# A nanobody against RaiA: review of the interface

The target is the ribosome-associated translation inhibitor RaiA from a Candidatus Woesearchaeota archaeon.

Target sequence: MTDEVITLGGNIELSGFREVEKINNVVINKIVGNYARKFKDSCSNFEKLHLQLKHIGSENKQVELHAKVTDNGKVFASQVVDRNLYFALDAVLKKIKAEIDK

Starting nanobody, numbered sequentially rather than by an antibody scheme: QVQLVESGGGLVQAGGSLRLSCAASRSISYFLGMGWYRQAPGKQRELVADIIRGQGINYADSVKGRFTIARDNAKNTAYLQMNSLKPEDTAVYYCNAKIYEGGPQSLWGQGTQVTVSS

Modelled complex:
Amino acid sequence: MTDEVITLGGNIELSGFREVEKINNVVINKIVGNYARKFKDSCSNFEKLHLQLKHIGSENKQVELHAKVTDNGKVFASQVVDRNLYFALDAVLKKIKAEIDK
Amino acid sequence: QVQLVESGGGLVQAGGSLRLSCAASRSISYFLGMGWYRQAPGKQRELVADIIRGQGINYADSVKGRFTIARDNAKNTAYLQMNSLKPEDTAVYYCNAKIYEGGPQSLWGQGTQVTVSS
Repeated sequence: MTDEVITLGGNIELSGFREVEKINNVVINKIVGNYARKFKDSCSNFEKLHLQLKHIGSENKQVELHAKVTDNGKVFASQVVDRNLYFALDAVLKKIKAEIDK
Repeated sequence: QVQLVESGGGLVQAGGSLRLSCAASRSISYFLGMGWYRQAPGKQRELVADIIRGQGINYADSVKGRFTIARDNAKNTAYLQMNSLKPEDTAVYYCNAKIYEGGPQSLWGQGTQVTVSS
């Protein structure tokens, strides 16, 4: 099965979000949009945000979320695991924001 | 400020049933999940059941087939139907809600006592 990449705003890519975005795209878009604005403000040149979602663990009840932000050629990456996708999303992006602000 | 109010706890004989309710004090635009945890004396708080937005329902193995979680979106209320109660179900039951308001937040009720006698 081929994973689809969903593009938001031209420079935000979501991999593995196909099924969850059909049901929950409003909250995903709010969280991602909030951090995209923060990256635009903090980065020298906010080039790209890529998020990859995997379901893991017993009965696929946990989510593993990988994030990458490219700022003027420099890559910031992080990952988290959580049962709640929305908390994982906030946490992984917050970790990247903290690295950018160093 | 959102508060969670639990109700429906009490004393019940083994084999009996109780229905717990958890209501939010005001309307919530985006629920990310709701559930029930319990804590018996001397034990860690453990998940009983939850509903995670877009991810479905989960039950602890010890309550599967006996407990049912449901949510009424119109009333901003979650319910836990507890059937075939056993003395080992005795605990304080806490409602938990995960919401989005300026970011993800986790909210807890004050707890309701459930006592199951032999």

Every structure and outcome here is a computed prediction, and none is a laboratory measurement.

## CDR3 and the target's helices

The first mutant replaces K with E at position 98, in the binder's CDR3, where the lysine lies against the target's F87. With this replacement, the binder is predicted to bind the target less readily than the starting design does. E98 still touches F87 and adds a hydrogen bond to the target's N84, while the binder's L32 loses its backbone hydrogen bond to that residue. The binder's R53 gains backbone hydrogen bonds to the target's N24 and Y86. These exchanges do not clearly explain the loss, though lysine's longer hydrocarbon stem may suit an aromatic neighbor better. The starting design remains the current lead.

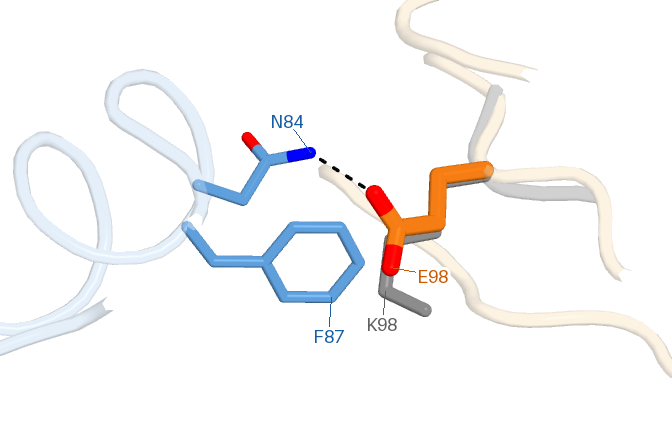
K to E at position 98 beside N84 and F87, with the old side chain in gray, the new one in orange and the target's residues in blue. Throughout, dashed lines are the polar contacts of just the one model drawn; the text counts only contacts that most of the models share.

Nearby in CDR3, Y100 rests on V27, K30 and I31 of a target helix, and the next mutant changes Y to D at this position. The predicted effect on binding is detrimental, and the current lead stays. The model no longer places the binder with confidence, so there are no new contacts to read. Aspartate is probably too short and polar to cover the valine and isoleucine as a ring does, even with a lysine nearby to offer it a charge partner.

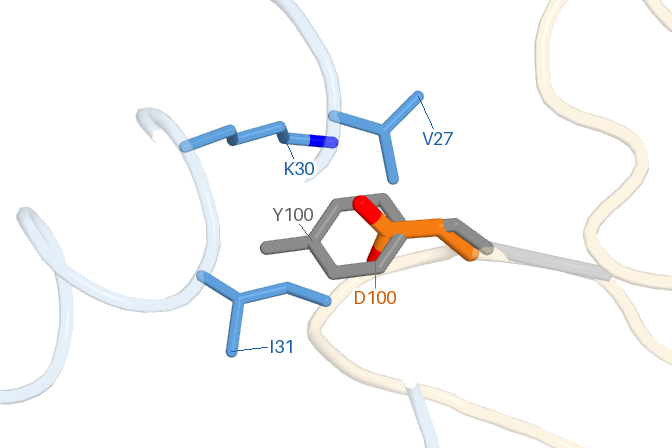
Y to D at position 100, with the target's V27, K30 and I31.

P to E at position 104 alters a CDR3 residue that sits against the target's F87 and D90. The computed consequence for complex formation is a loss, so the proline is kept. E104 retains both neighbors and also reaches the target's I31, but it brings a negative charge close to D90. Repulsion between the carboxylates likely outweighs the added contact, and the loop may also miss proline's rigidity.

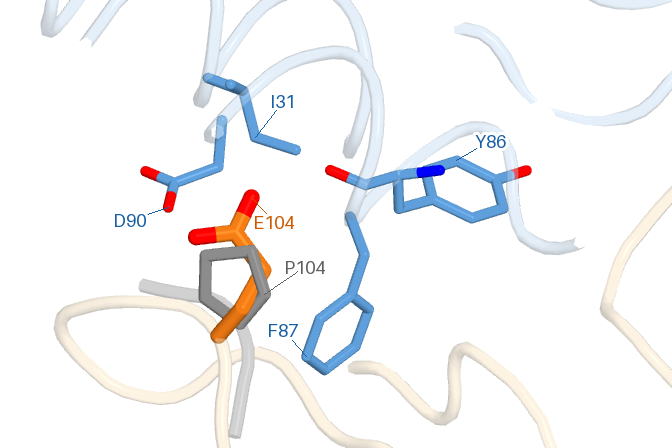
P to E at position 104, with the target's I31, Y86, F87 and D90.

## CDR2 and the loop residue R83

In CDR2, the binder's N58 only grazes the target's loop residues K61 and R83. With N to Y at position 58, the binder is predicted to bind more readily, and this mutant becomes the current lead. The tyrosine lies against both residues, and the binder's framework residue L47 now meets R83 as well. Elsewhere, the binder's R53 trades its contact with the target's N24 for a backbone hydrogen bond to Y86, and the backbone bond from the binder's L32 to the target's N84 drops out. A plausible reason for the gain is that the ring gives the long, positively charged side chains a broad, uncharged surface to lie on.

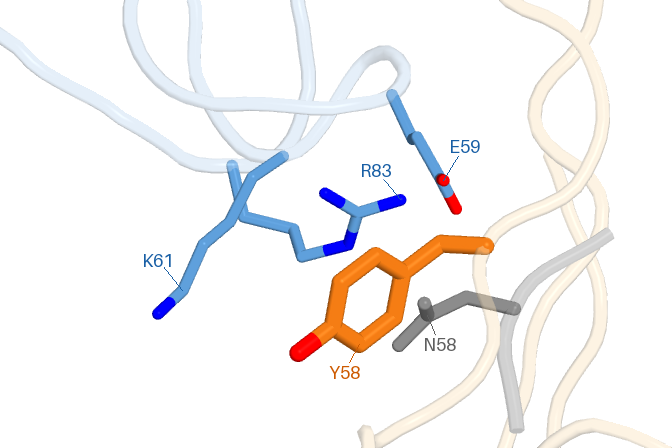
N to Y at position 58, with the target's E59, K61 and R83.

The binder's D50, also in CDR2, forms a salt bridge with the target's R83. The next mutant changes D to W at position 50. Its modelled effect on binding is strongly detrimental, and D50 stays. No reliable placement of the binder emerges. Tryptophan removes the arginine's charge partner and adds a great deal of bulk, and either could account for the result.

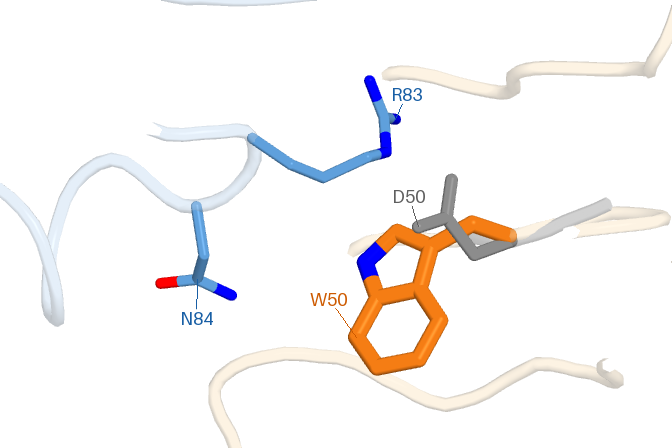
D to W at position 50, laid onto the earlier design's pose, with the target's R83 and N84.

Y to R at position 58 replaces the ring that lies against the target's K61 and R83. For complex formation, the prediction is a loss, and the current lead keeps its tyrosine. R58 touches R83 but not K61, and it puts one positive charge next to another. The binder's G56 gains a backbone hydrogen bond to R83, while its L47 and K98 lose touch with the target's R83 and N84, respectively. Charge repulsion is the likeliest cause.

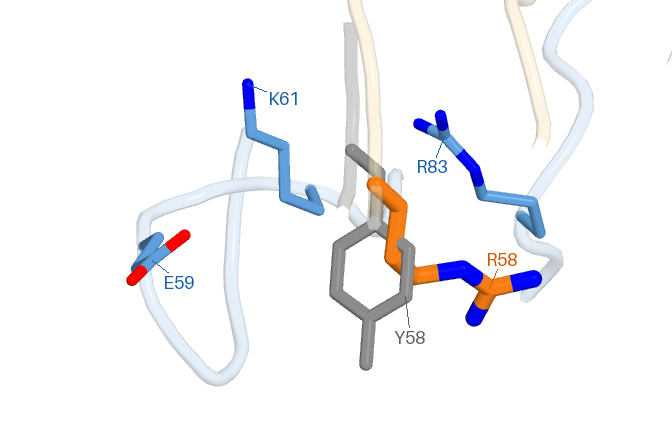
Y to R at position 58, with the target's E59, K61 and R83.

## The patch around Y86 and the edges of the site

The binder's L32, in CDR1, touches the target's V27 and Y86. Carrying L to F at position 32, the binder is expected to bind more readily, and the mutant takes over as the current lead. F32 keeps those neighbors and extends to the target's N84 and F87, while the binder's I52 shifts from the target's R83 to Y86. The binder's L47 also leaves R83, and its Y58 leaves the target's K61. Fuller coverage of this largely hydrophobic, aromatic patch seems to make up for the looser fit along the loops.

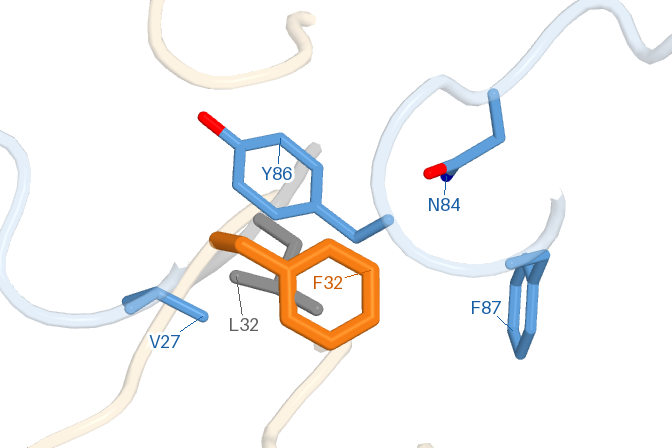
L to F at position 32, with the target's V27, N84, Y86 and F87.

R to P at position 53 changes a CDR2 residue that leans on the target's I23 and Y86 and makes a backbone hydrogen bond to Y86. The predicted effect on binding is about neutral, and the replacement is not carried forward from this mutant. P53 preserves the hydrogen bond and touches the target's N24, and the binder's framework residue K64 gains a salt bridge to the target's E59. This suggests that the backbone matters more here than the arginine side chain.

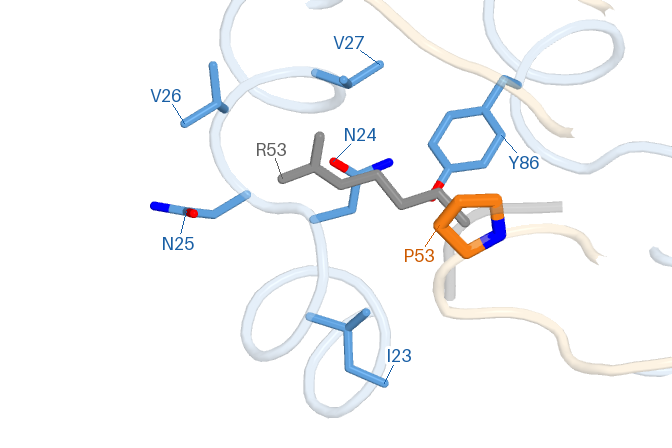
R to P at position 53, with the target's I23, N24, V27 and Y86 among the residues drawn.

The binder's Q105, in CDR3, has no lasting contact with the target, and the next mutant changes Q to E there. The computed consequence for complex formation is essentially no difference, so the current lead stands. E105 makes no persistent contact either, which probably leaves its charge with little to act on.

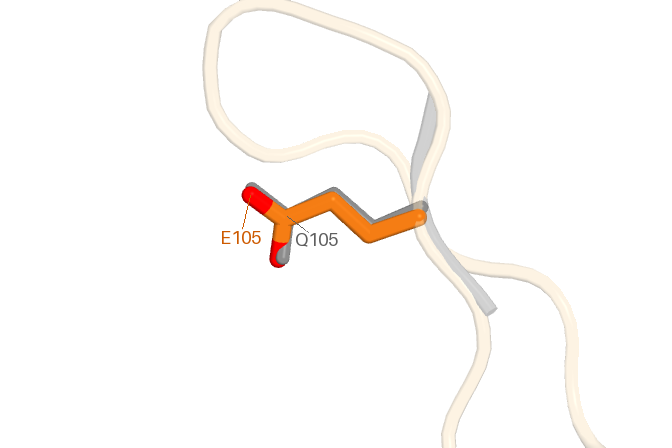
Q to E at position 105, with no target residue close enough to be drawn.

I to T at position 57 concerns a CDR2 residue that also lacks a consistent partner on the target. The binder is predicted to bind about as before, and I57 is retained. T57 only brushes the target's K61. The binder's R53 picks up the target's V27, and its Y100 loses a hydrogen bond that it makes to the target's N34 in the current lead. Position 57 appears too peripheral for this replacement to matter much.

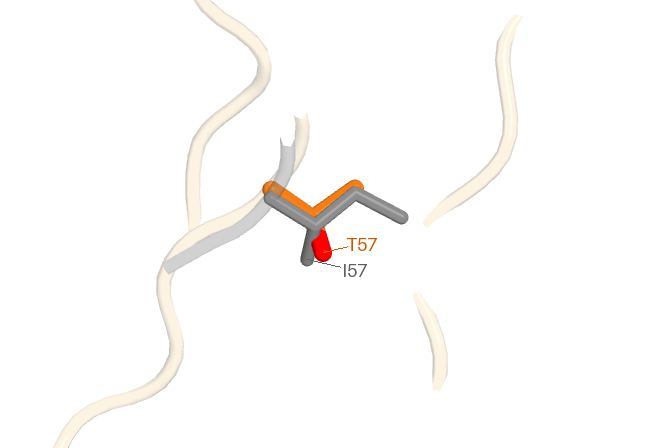
I to T at position 57, with no target residue close enough to be drawn.

## CDR1 and CDR2 across the site

The next mutant combines Y to L at position 30, F to D at position 32 and Y to F at position 58. In the current lead, Y30 in CDR1 lies along the target's V26, V27 and K30, F32 covers V27, N84, Y86 and F87, and Y58 only skims R83. The predicted effect on binding is strongly detrimental, and none of these replacements is kept. L30 has no stable contact, D32 retains only Y86, and F58 lies against the target's K61 and R83. The binder's R53 no longer leans on the target's Y86, its Y100 moves from the target's K30 and N34 to D90, and its K64 pairs with the target's E59. A carboxylate on the hydrophobic patch is a reasonable suspect, but this mutant cannot separate the replacements.

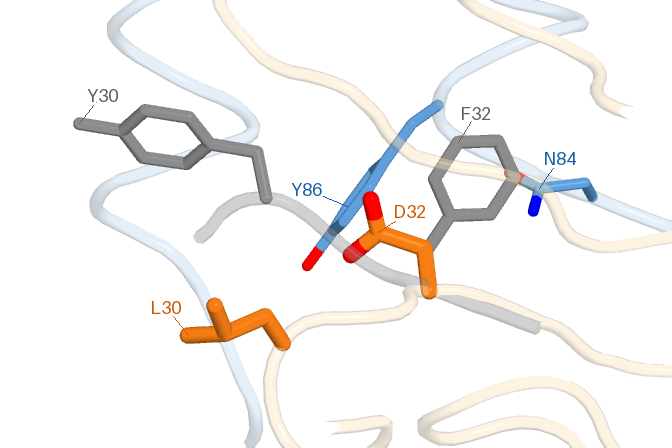
F to D at position 32 and Y to L at position 30, with the old binder laid onto the new pose, beside the target's N84 and Y86.

Y to T at position 58 shortens the side chain that skims the target's R83. For complex formation, the model shows about no difference, and the tyrosine stays. T58 touches R83 just as lightly. With F32 in the binder, the ring at 58 has already lost most of its contact, which may be why a small neutral residue can stand in for it.

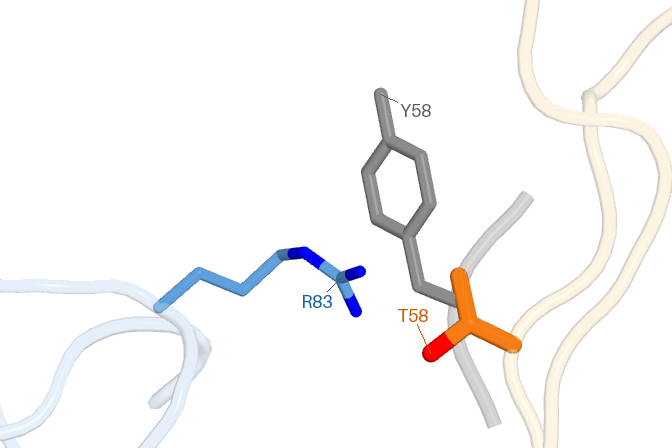
Y to T at position 58, with the target's R83.

The binder's I52, in CDR2, sits against the target's N84 and Y86. With I to W at position 52, the binder is predicted to bind far less readily, and the current lead is unchanged. The model cannot settle on a trustworthy arrangement of the complex. The likely explanation is that a space suited to isoleucine cannot take an indole ring.

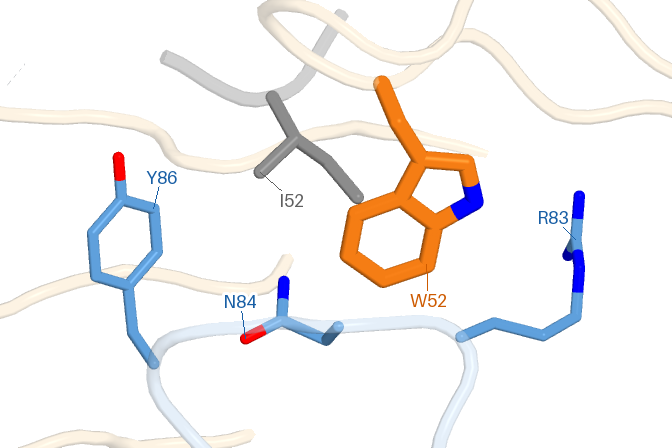
I to W at position 52, with the target's R83, N84 and Y86.

Y to K at position 58 again replaces the ring at the edge of the target's R83. The computed effect on binding is strongly detrimental, so Y58 remains. K58 lies against R83, and contacts shift well beyond it. The binder's Y30, F32 and R53 lose their hold on the target's V27, N84 and Y86, respectively, while R53 meets the target's N24 and the binder's Y100 hydrogen-bonds to the target's D90. Since threonine is tolerated in the same background, the missing ring is an unlikely cause. As with arginine, a positive charge beside R83 is the more probable one.

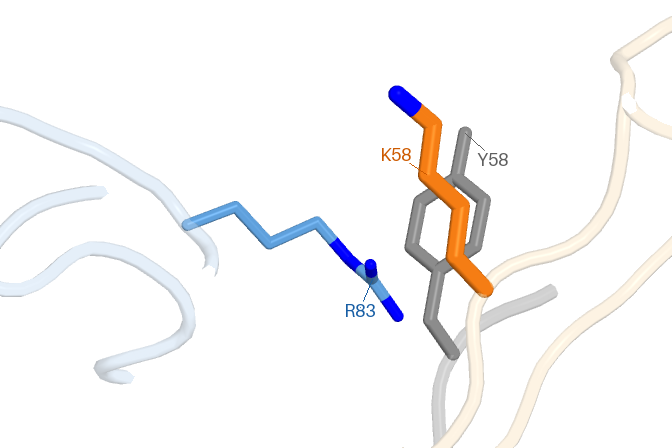
Y to K at position 58, with the target's R83.

Another mutant joins F to Y at position 32, Y to H at position 58 and Y to H at position 100. F32 covers the target's patch around Y86, and Y58 skims its R83. Y100 touches the target's K30 and I31 and hydrogen-bonds to its N34. The predicted consequence for complex formation is a large loss, and the current lead stays. The binder's placement is too uncertain to yield contacts. Added polarity at 32 or a smaller, more polar ring at 100 could suit the hydrophobic surfaces poorly, but no single replacement can be blamed.

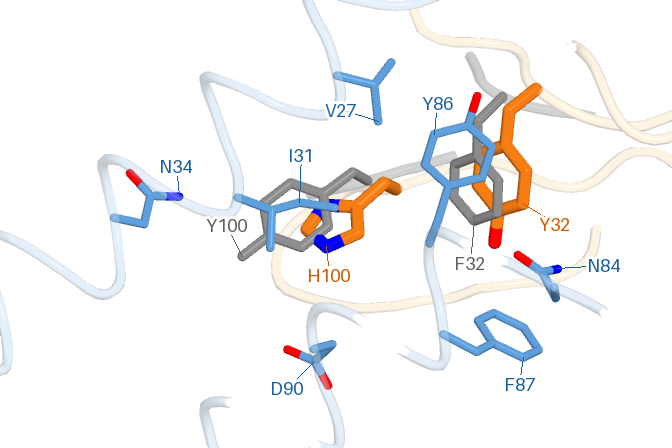
Y to H at position 100 and F to Y at position 32, with the target's V27, I31, N34, N84, Y86, F87 and D90.

Y to D at position 30, F to V at position 32 and R to P at position 53 also come together in one mutant. Beforehand, Y30 lies along the target's V26, V27 and K30, F32 spans V27, N84, Y86 and F87, and R53 touches I23 and Y86. With these replacements, the binder is predicted to bind more readily, and the mutant becomes the current lead. D30 makes no lasting contact. V32 touches V27 and Y86 and restores the backbone hydrogen bond to N84, while P53 keeps the one to Y86. The binder's L47 and I52 return to the target's R83 and its Y58 to the target's K61, although its Y100 loses the target's K30 and N34. Smaller side chains may let the binder settle against the loops while still covering the hydrophobic patch. The proline alone is about neutral and the other replacements are not tested singly, so the gain belongs to the combination.

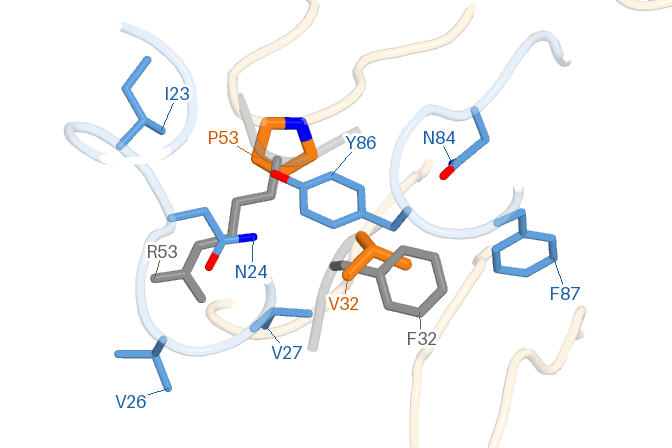
F to V at position 32 and R to P at position 53, with the target's I23, V27, N84, Y86 and F87 among the residues drawn.

## The complex as a whole

That last mutant is the best design overall, with a confidently modelled interface and far better predicted binding than the start. It carries Y to D at position 30, L to V at position 32, R to P at position 53 and N to Y at position 58.

Final sequence: QVQLVESGGGLVQAGGSLRLSCAASRSISDFVGMGWYRQAPGKQRELVADIIPGQGIYYADSVKGRFTIARDNAKNTAYLQMNSLKPEDTAVYYCNAKIYEGGPQSLWGQGTQVTVSS

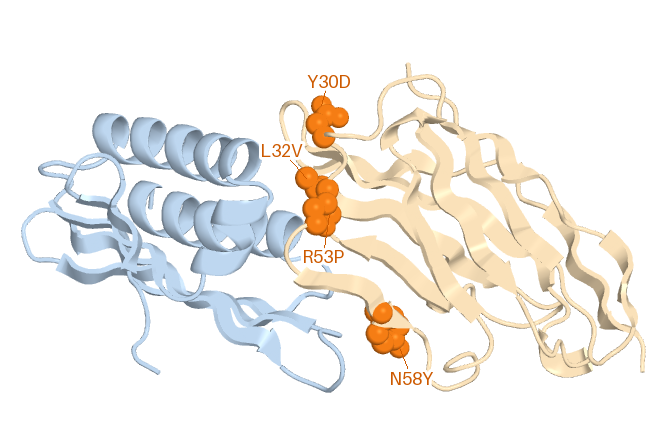
The whole final complex, with the target in pale blue, the binder in pale orange and the side chains that differ from the start as orange spheres.

## What the target wants from a binder

The predictions favor a binder built around the target's stretch from R83 to F87. The target's R83 takes a salt bridge from the binder's D50 and is flanked by the binder's L47, I52 and Y58. Position 58 does best uncharged: tyrosine can also reach the target's K61, and threonine serves about as well where the ring is already disengaged. The binder's Q55 hydrogen-bonds to the target's backbone at N60, R83 and L85, and its K64 pairs with the target's E59, though neither binder position is varied.

Over the target's V27 and Y86, the predictions favor a hydrophobic residue at binder position 32, either phenylalanine or, together with D30 and P53, valine. They favor keeping isoleucine at 52 and the backbone hydrogen bond from 53 to the target's Y86. In CDR3, the binder's K98, Y100 and P104 cover the target's I31, F87 and D90, and each is preferred to the acidic replacement tried. Binder positions 57 and 105 tolerate the replacements tested, and the best design needs no steady contact from position 30.

The predictions argue against a positive charge at binder position 58 beside the target's R83, a negative charge at 104 beside the target's D90, acidic residues at 98 or 100, and tryptophan at 50 or 52.